# Designing a nanobody against the lipoprotein GldH

A glutamate on a strand of GldH, a gliding motility-associated lipoprotein from Barnesiella, sat at the heart of this site, ringed by nanobody side chains. All structures and outcomes here were computed, so experiments might tell a different story.

The target: MKKTGLLIGLAVVGLGSICSCRQTDVYNEFNTLPRNGWFKRDVQRFTPESPDSTGRYDLYLTLRHNGDYAYRNLWLFVSYTGADGEQKTDTVNCELADEFGRWSGGGWGSYYQQELLLDDCFRFVGKEQVVTIQQAMRDDRIRGISDVGIRIAPHTEP

The starting nanobody: QVQLVESGGGLVQPGGSLRLSCVASGFTIIFAAINWFRQAPGKEREFVAGVPPLDGEPYYADSVKGRFTVSRDDAKNTVYLQMNSLKPEDTGVYYCKRSGLTESGDLWGQGTQVTVSS

This is the structural model for those sequences.
Amino acid sequence: MKKTGLLIGLAVVGLGSICSCRQTDVYNEFNTLPRNGWFKRDVQRFTPESPDSTGRYDLYLTLRHNGDYAYRNLWLFVSYTGADGEQKTDTVNCELADEFGRWSGGGWGSYYQQELLLDDCFRFVGKEQVVTIQQAMRDDRIRGISDVGIRIAPHTEP
Amino acid sequence: QVQLVESGGGLVQPGGSLRLSCVASGFTIIFAAINWFRQAPGKEREFVAGVPPLDGEPYYADSVKGRFTVSRDDAKNTVYLQMNSLKPEDTGVYYCKRSGLTESGDLWGQGTQVTVSS
């Protein structure tokens, strides 16, 4: 986590500082994609370690892209090894822009960040969990996606 | 219609070999995780081997490692399970499965019987 998800109150001004802090994420990592583009065969791997506490987790896909990305959406294959070695996968459609081409993610500078809940009943199986993300567009190479990531946080009651 | 159909099961002697096929219809296997499971009489269904999408490395249950090989032929939309050095404990119904991240994404085949007996 680049920033701790705590609300910080400053005694001088007496105001609680509101930040988009995450609770106690157990994993939050991005992989930076190559400058020359993201090739379909360039599978991104993430290796979260199982936390000490067991339980139910929320698994999120995270992305950063710039305004040069050519499409409104990004199709991804997400996979991980489940219990006993079973290989699991899904095709995820990330809507990055609306029908008018307006970017949906939060922007800063020339970048936009977006998050998508993949599984709100995620459970770690074994000591290590490998999660992979692969671009599933028609093009062998896509440009404009700068980072792709996985965030895992304890599930909280709605 | 989206389905998986297994074939190639049969009766074989201990030490023998069989090759199972899993043919997919209604979707391409190149973008899917395909797994083999088996169920022996009176036992729970267990994972045998699986192949991730594209060029991912196959994964094997410890009980079959070194004896079984899973492979895919994307042109035929088929996954194979080559079973060598078969033992009586390999007997069971073998199922092909496309596994989603959750159960709602799962697709099972109907199964093919493998019997290893003298």
């Amino acid at each position: 986590m680049k920033k701790t998800g705590l609300l910080i109150g400053l005694a001088v001004v007496g105001l609680g500082s509101i930040c988009s802090c995450r609770q106690t994420d157990v994993y939050n990592e991005f992989n930076t994609l190559p400058r020359n583009g993201w090739f379909k065969r360039d599978v991104q791997r993430f290796t979260p370690e199982s936390p000490d506490s067991t339980g139910r987790y929320d698994l999120y896909l995270t992305l950063r892209h710039n305004g040069d990305y050519a499409y409104r959406n990004l199709w991804l294959f997400v996979s991980y090894t489940g219990a006993d070695g079973e290989q699991k996968t899904d095709t995820v459609n990330c809507e990055l822009a609306d029908e008018f081409g307006r970017w949906s993610g939060g922007g800063w500078g020339s970048y936009y960040q977006q998050e998508l809940l993949l599984d709100d009943c995620f459970r770690f199986v074994g000591k290590e969990q490998v999660v992979t993300i692969q671009q599933a567009m028609r093009d062998d190479r896509i440009r404009g996606i700068s980072d792709v990531g996985i965030r895992i946080a304890p599930h909280t009651e709605p | 219609q989206v389905q998986l159909v297994e074939s190639g099961g049969g009766l074989v002697q201990p030490g023998g070999s069989l090759r199972l096929s899993c043919v997919a219809s209604g979707f391409t296997i190149i973008f899917a995780a395909i797994n083999w499971f088996r169920q022996a009489p009176g036992k729970e269904r267990e994972f045998v081997a699986g192949v991730p999408p594209l060029d991912g490395e196959p994964y094997y249950a410890d009980s079959v490692k070194g004896r079984f090989t899973v492979s895919r032929d994307d042109a035929k939309n088929t996954v194979y399970l080559q079973m060598n050095s078969l033992k009586p404990e390999d007997t069971g119904v073998y199922y092909c499965k496309r596994s989603g991240l959750t159960e709602s994404g799962d697709l099972w085949g109907q199964g093919t019987q493998v019997t290893v007996s003298s």

Numbering runs sequentially along each chain, with no antibody scheme. That glutamate, Glu86, belonged to a strand running from the target's Gly85 to Asp90, with Phe77, Val78 and Tyr80 nearby. The nanobody met this surface with all three CDR loops and the framework's Phe37 and Phe47. Every edit below was to the nanobody.

1. N35T and Y59R came together. In CDR1, Asn35 had touched the target's Glu86 and Gln87, hydrogen-bonding to the latter's backbone, while Tyr59 in CDR2 lay against Gly85 and Gln87. The variant badly underperformed the starting design in silico and could not be placed reliably. Threonine may be too short for that hydrogen bond, but the arginine could equally be responsible.

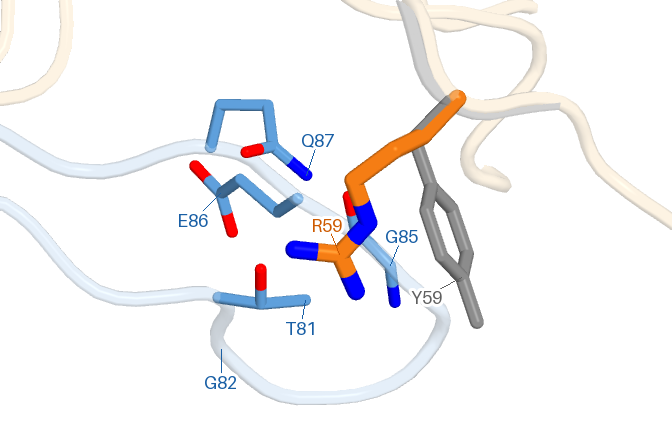
Y59R laid onto the earlier pose near Gly85, Glu86 and Gln87, with the old side chain gray, the new one orange and target residues blue. Each close-up shows one of several predicted models, with close polar atoms joined by dashes; the text goes by what most predictions agree on, which may be fewer bonds.

2. K97R changed the CDR3 lysine that formed a salt bridge with the target's Glu86. Predicted binding was far weaker, with no dependable binding mode. Arginine keeps the charge, so its broader, flatter tip probably fitted poorly here.

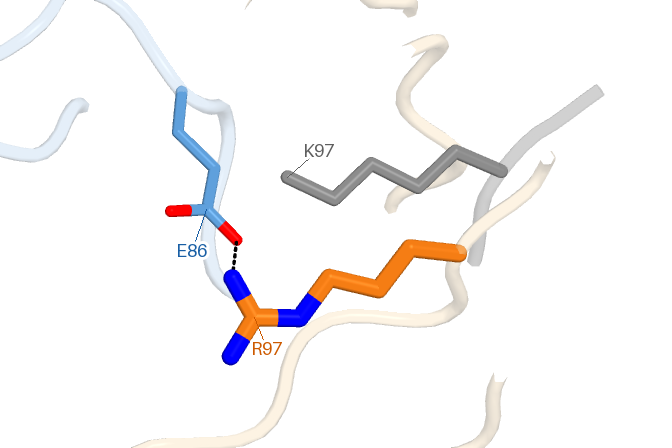
K97R beside the target's Glu86.

3. S99D replaced a CDR3 serine that hydrogen-bonded to the target's Glu86, touched Lys88 and paired backbones with Thr89. The edit was predicted to destabilize the complex severely, leaving its geometry uncertain. An acid beside Glu86 would be repelled, and any larger side chain might crowd the backbone pairing.

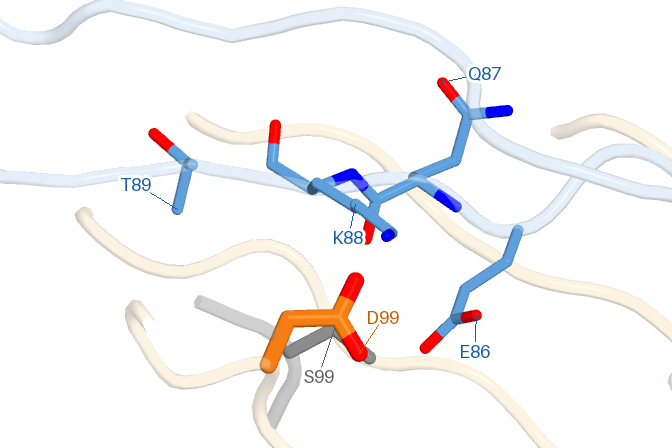
S99D laid onto the earlier pose, with the target's Glu86 through Thr89.

4. N35T was paired with K97H, altering both the hydrogen bond to the target's Gln87 backbone and the salt bridge to Glu86. This variant underperformed heavily in silico, and no trustworthy pose emerged. Histidine is shorter than lysine and mostly neutral, making it an unlikely substitute, though the two effects could not be separated.

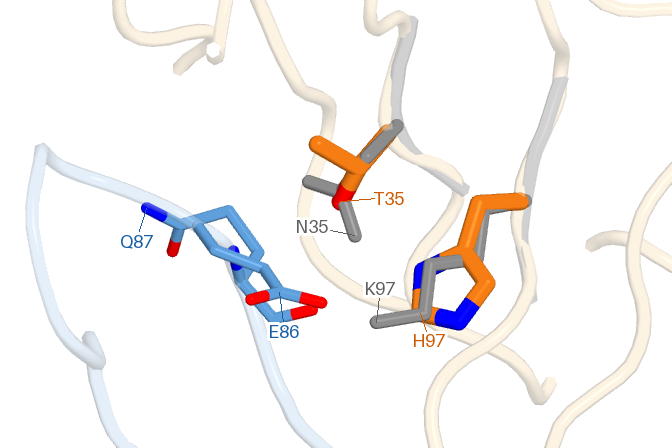
N35T and K97H laid onto the earlier pose, with the target's Glu86 and Gln87.

5. A33I enlarged a CDR1 alanine nestled against the target's Gln87, Lys88 and Thr89, while D55N changed a CDR2 residue with no lasting target contact. The pair was predicted to bind much more weakly, without settling into a clear position. Crowding by isoleucine seems the likelier cause, but neither edit was tried alone.

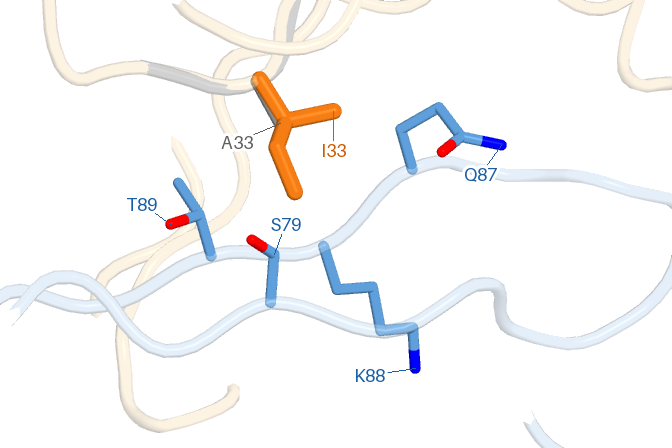
A33I laid onto the earlier pose, with the target's Ser79, Gln87, Lys88 and Thr89.

6. L54S and L101H removed two leucines. Leu54 in CDR2 had grazed the target's Gln134, while Leu101 in CDR3 covered Val78, Tyr80 and Lys88 through Asp90. Predicted binding was essentially unchanged, so the starting design remained the best design so far. Ser54 brushed Val43 and Gln134, and His101 hydrogen-bonded to Tyr80 and touched Asp90 and Asp119. The nanobody's Ala33 also gained a backbone hydrogen bond to Thr89. Polar contacts may have offset the lost hydrophobic ones.

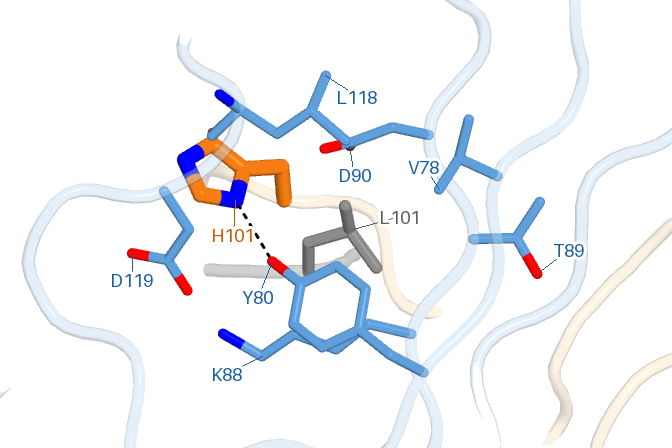
L101H among the target's Val78, Tyr80, Asp90 and Asp119.

7. F31W enlarged the CDR1 ring resting on the target's Phe77, and S99H replaced the serine bonded to Glu86. The complex was predicted to be greatly destabilized, and its arrangement was unclear. Histidine may not fit so close to the strand, although tryptophan could have contributed.

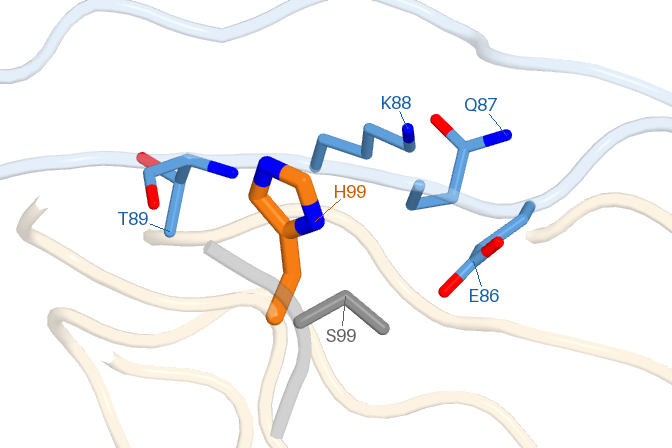
S99H laid onto the earlier pose, with the target's Glu86 through Thr89.

8. Y59I replaced the tyrosine against the target's Gly85 and Gln87, and G100K added a side chain where CDR3 had skimmed Lys88 and Thr89. The variant outperformed the starting design in silico and became the best design so far. Ile59 touched only Gln87, while Lys100 formed a salt bridge with Asp90. That charge pair offered a plausible explanation, though this variant alone could not divide the credit.

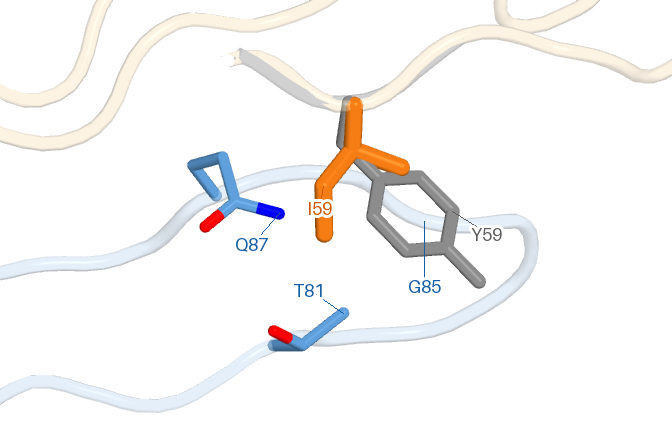
Y59I near the target's Thr81, Gly85 and Gln87, with the old binder laid onto the new pose.

9. P53A changed a CDR2 proline that touched the target's Thr89. Binding was predicted to be tighter, and the edit joined Y59I and G100K in the best design so far. Ala53 still touched Thr89, while the nanobody's Leu101 lost contact with it. These contacts did not explain the gain, though removing proline's rigid ring may have let the loop relax.

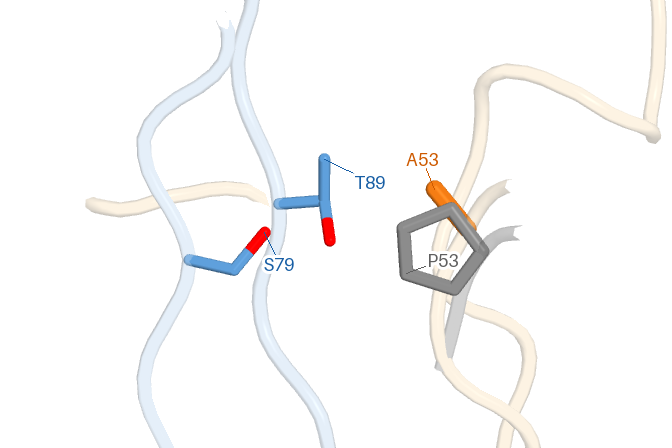
P53A beside the target's Ser79 and Thr89.

10. G50R put a long, charged side chain on a CDR2 glycine that had only brushed the target's Gln87. The variant fell far below the best design so far in silico, with no reliable placement. There was probably too little room between the nanobody and the strand.

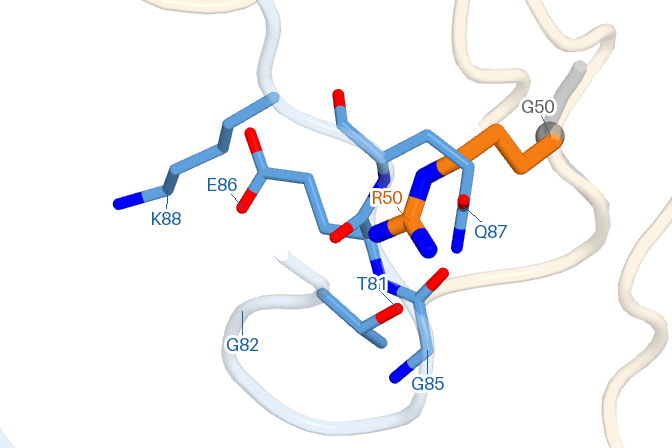
G50R laid onto the earlier pose, with the target's Thr81, Gly82 and Gly85 through Lys88.

11. G50T placed a smaller, branched residue at the same spot by the target's Gln87. It was predicted to bind more weakly. Thr50 pressed against Gln87, but the nanobody's Asn35 and Pro52 lost their packing there, and Ala33 lost Lys88. New backbone hydrogen bonds from Ala33 and Ala53, and a contact from Phe37 to the target's Asp84, did not compensate. Even a modest side chain apparently shifted the fit.

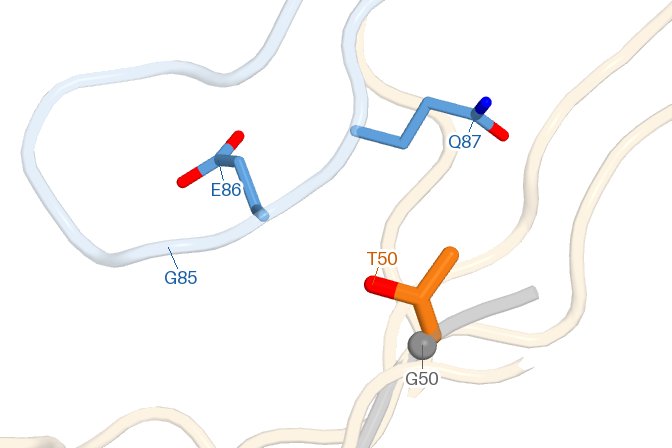
G50T with the target's Gly85, Glu86 and Gln87.

12. K100G removed the lysine salt-bridged to the target's Asp90, keeping Ile59 and Ala53. This reversal underperformed in silico. Gly100 only skimmed Lys88 through Asp90, although the nanobody's Leu101 regained Thr89 and made a backbone hydrogen bond to Asp90. The single edit showed that Lys100 helped the prediction, most likely through its charge pair, and the lysine stayed.

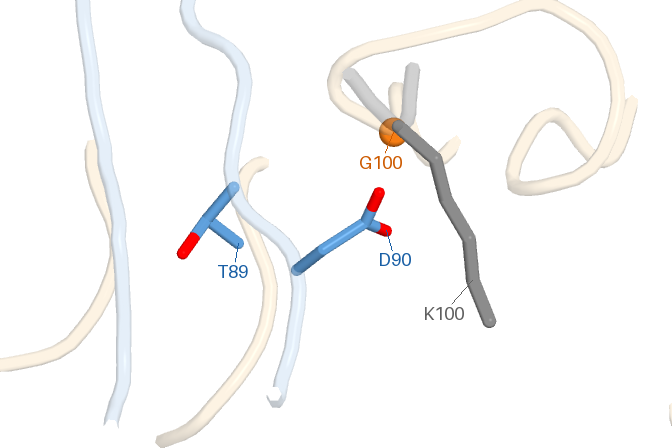
K100G beside the target's Thr89 and Asp90.

13. F31I replaced the ring on the target's Phe77, and E57D shortened a CDR2 residue with no persistent target contact. Predicted binding held about level, and neither edit was kept. Ile31 still met Phe77, Asp57 stayed clear, and the nanobody's Leu54 lost a contact it had been making with Phe77. A nonaromatic hydrophobe seemed sufficient at position 31.

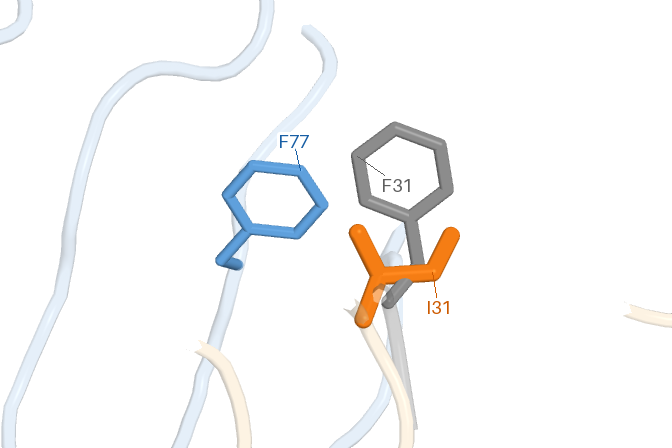
F31I against the target's Phe77.

14. F31L changed the same partner of the target's Phe77 on its own. The variant performed much like the best design so far in silico and was not adopted. Leu31 kept the contact, suggesting that ring stacking was unnecessary.

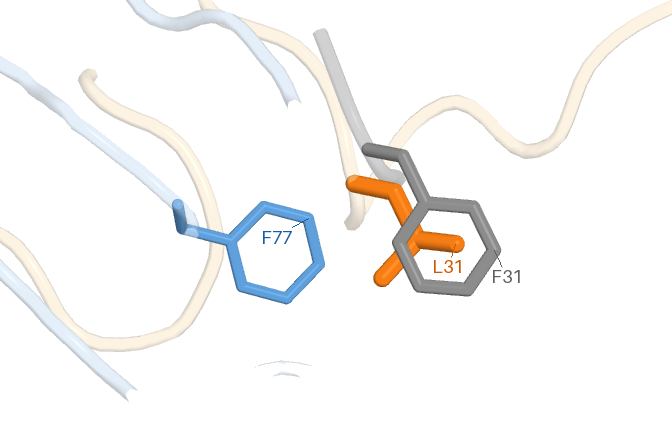
F31L against the target's Phe77.

15. V51N made a CDR2 valine polar where it had grazed the target's Gln87. The predicted stability of the complex hardly moved, and valine stayed. Asn51 grazed Gln87 too, while the nanobody's Ala33 lost its contact with Thr89. This side chain probably contributed little to the interface.

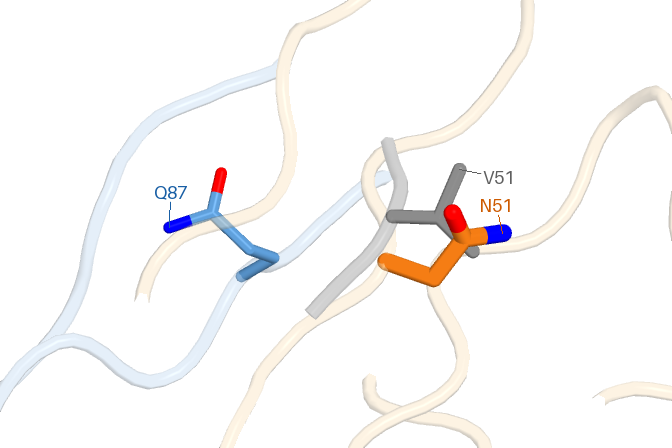
V51N near the target's Gln87.

16. L54K put a charge on the leucine that now rested against the target's Phe77. Weaker binding was predicted, and Lys54 found no steady partner. Lost packing is an incomplete explanation, since variant 13 shed that contact and variant 6 carried serine here, both without a net cost. The long, charged side chain may itself have been unfavorable.

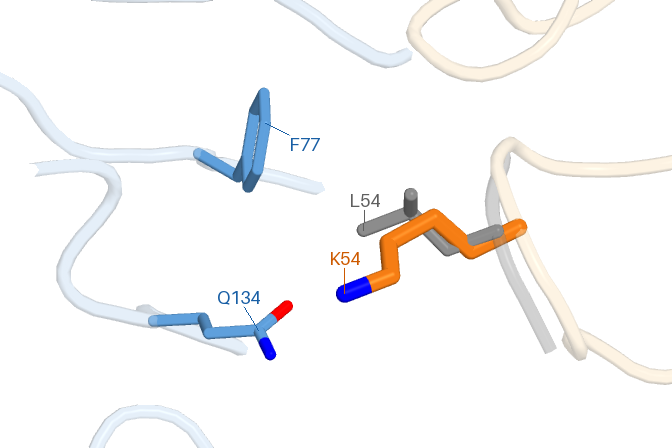
L54K near the target's Phe77 and Gln134.

17. G50L added bulk beside the target's Gln87, and S99A removed the hydroxyl bonded to Glu86. Together they were predicted to destabilize the complex sharply, and no convincing pose was found. Crowding at position 50 would fit the earlier variants, but the lost hydrogen bond may also have mattered.

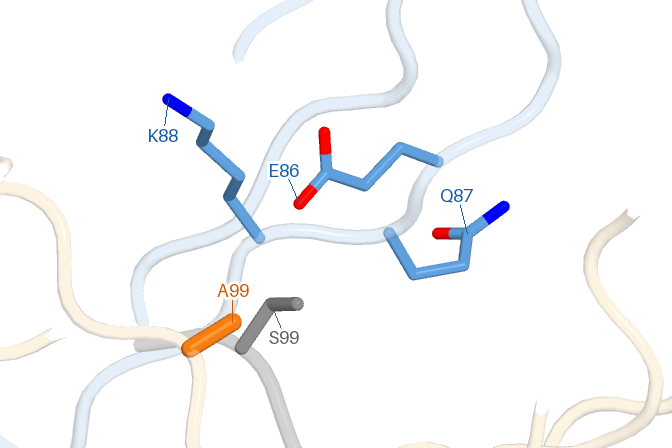
S99A with the target's Glu86, Gln87 and Lys88.

18. I29V trimmed a CDR1 residue that made no regular target contact, while F31I again replaced the partner of the target's Phe77. In silico, the variant roughly matched the best design so far and was not kept. Val29 stayed clear, Ile31 touched Phe77, and the nanobody's Lys97 lost some packing against Glu86. Position 31 again appeared tolerant of an aliphatic side chain.

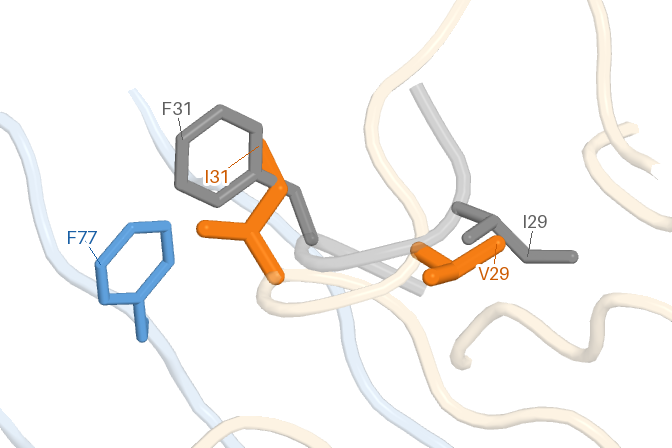
F31I and I29V, with the target's Phe77.

The best design overall was variant 9, carrying P53A, Y59I and G100K. It far outperformed the starting design in silico, although its predicted interface was only moderately confident.

Its sequence: QVQLVESGGGLVQPGGSLRLSCVASGFTIIFAAINWFRQAPGKEREFVAGVPALDGEPIYADSVKGRFTVSRDDAKNTVYLQMNSLKPEDTGVYYCKRSKLTESGDLWGQGTQVTVSS

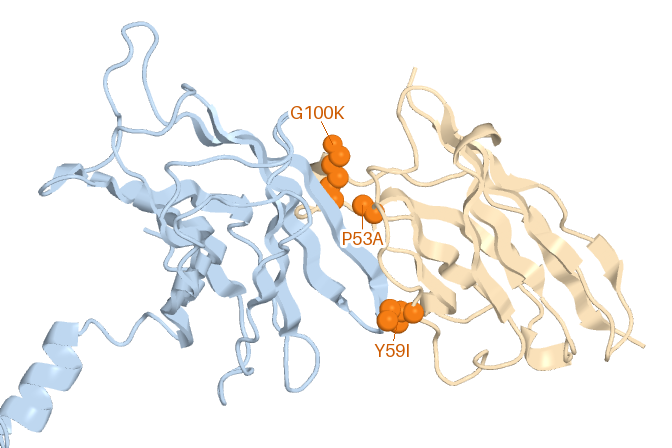
The final complex, with the target pale blue, the nanobody pale orange and side chains that differ from the start as orange spheres.

The predictions favor a binder that fits closely along the target's strand from Glu86 to Asp90. At Glu86, they favor the nanobody's Lys97 for the salt bridge and Ser99 for a compact hydrogen bond, with Phe37 and Phe47 alongside. They also favor Lys100 opposite Asp90, alanine over proline at 53, and glycine at 50. Ala33 and Asn35 appear worth keeping against the strand, though they were only edited in pairs, and the separate value of Ile59 is unknown.

The edges look more forgiving. Phenylalanine, leucine or isoleucine at nanobody position 31 can meet the target's Phe77, and Leu101 covers Val78 and Tyr80, with histidine a possible alternative. The predictions argue against added bulk at 50, arginine at 97, an acid at 99 and lysine at 54.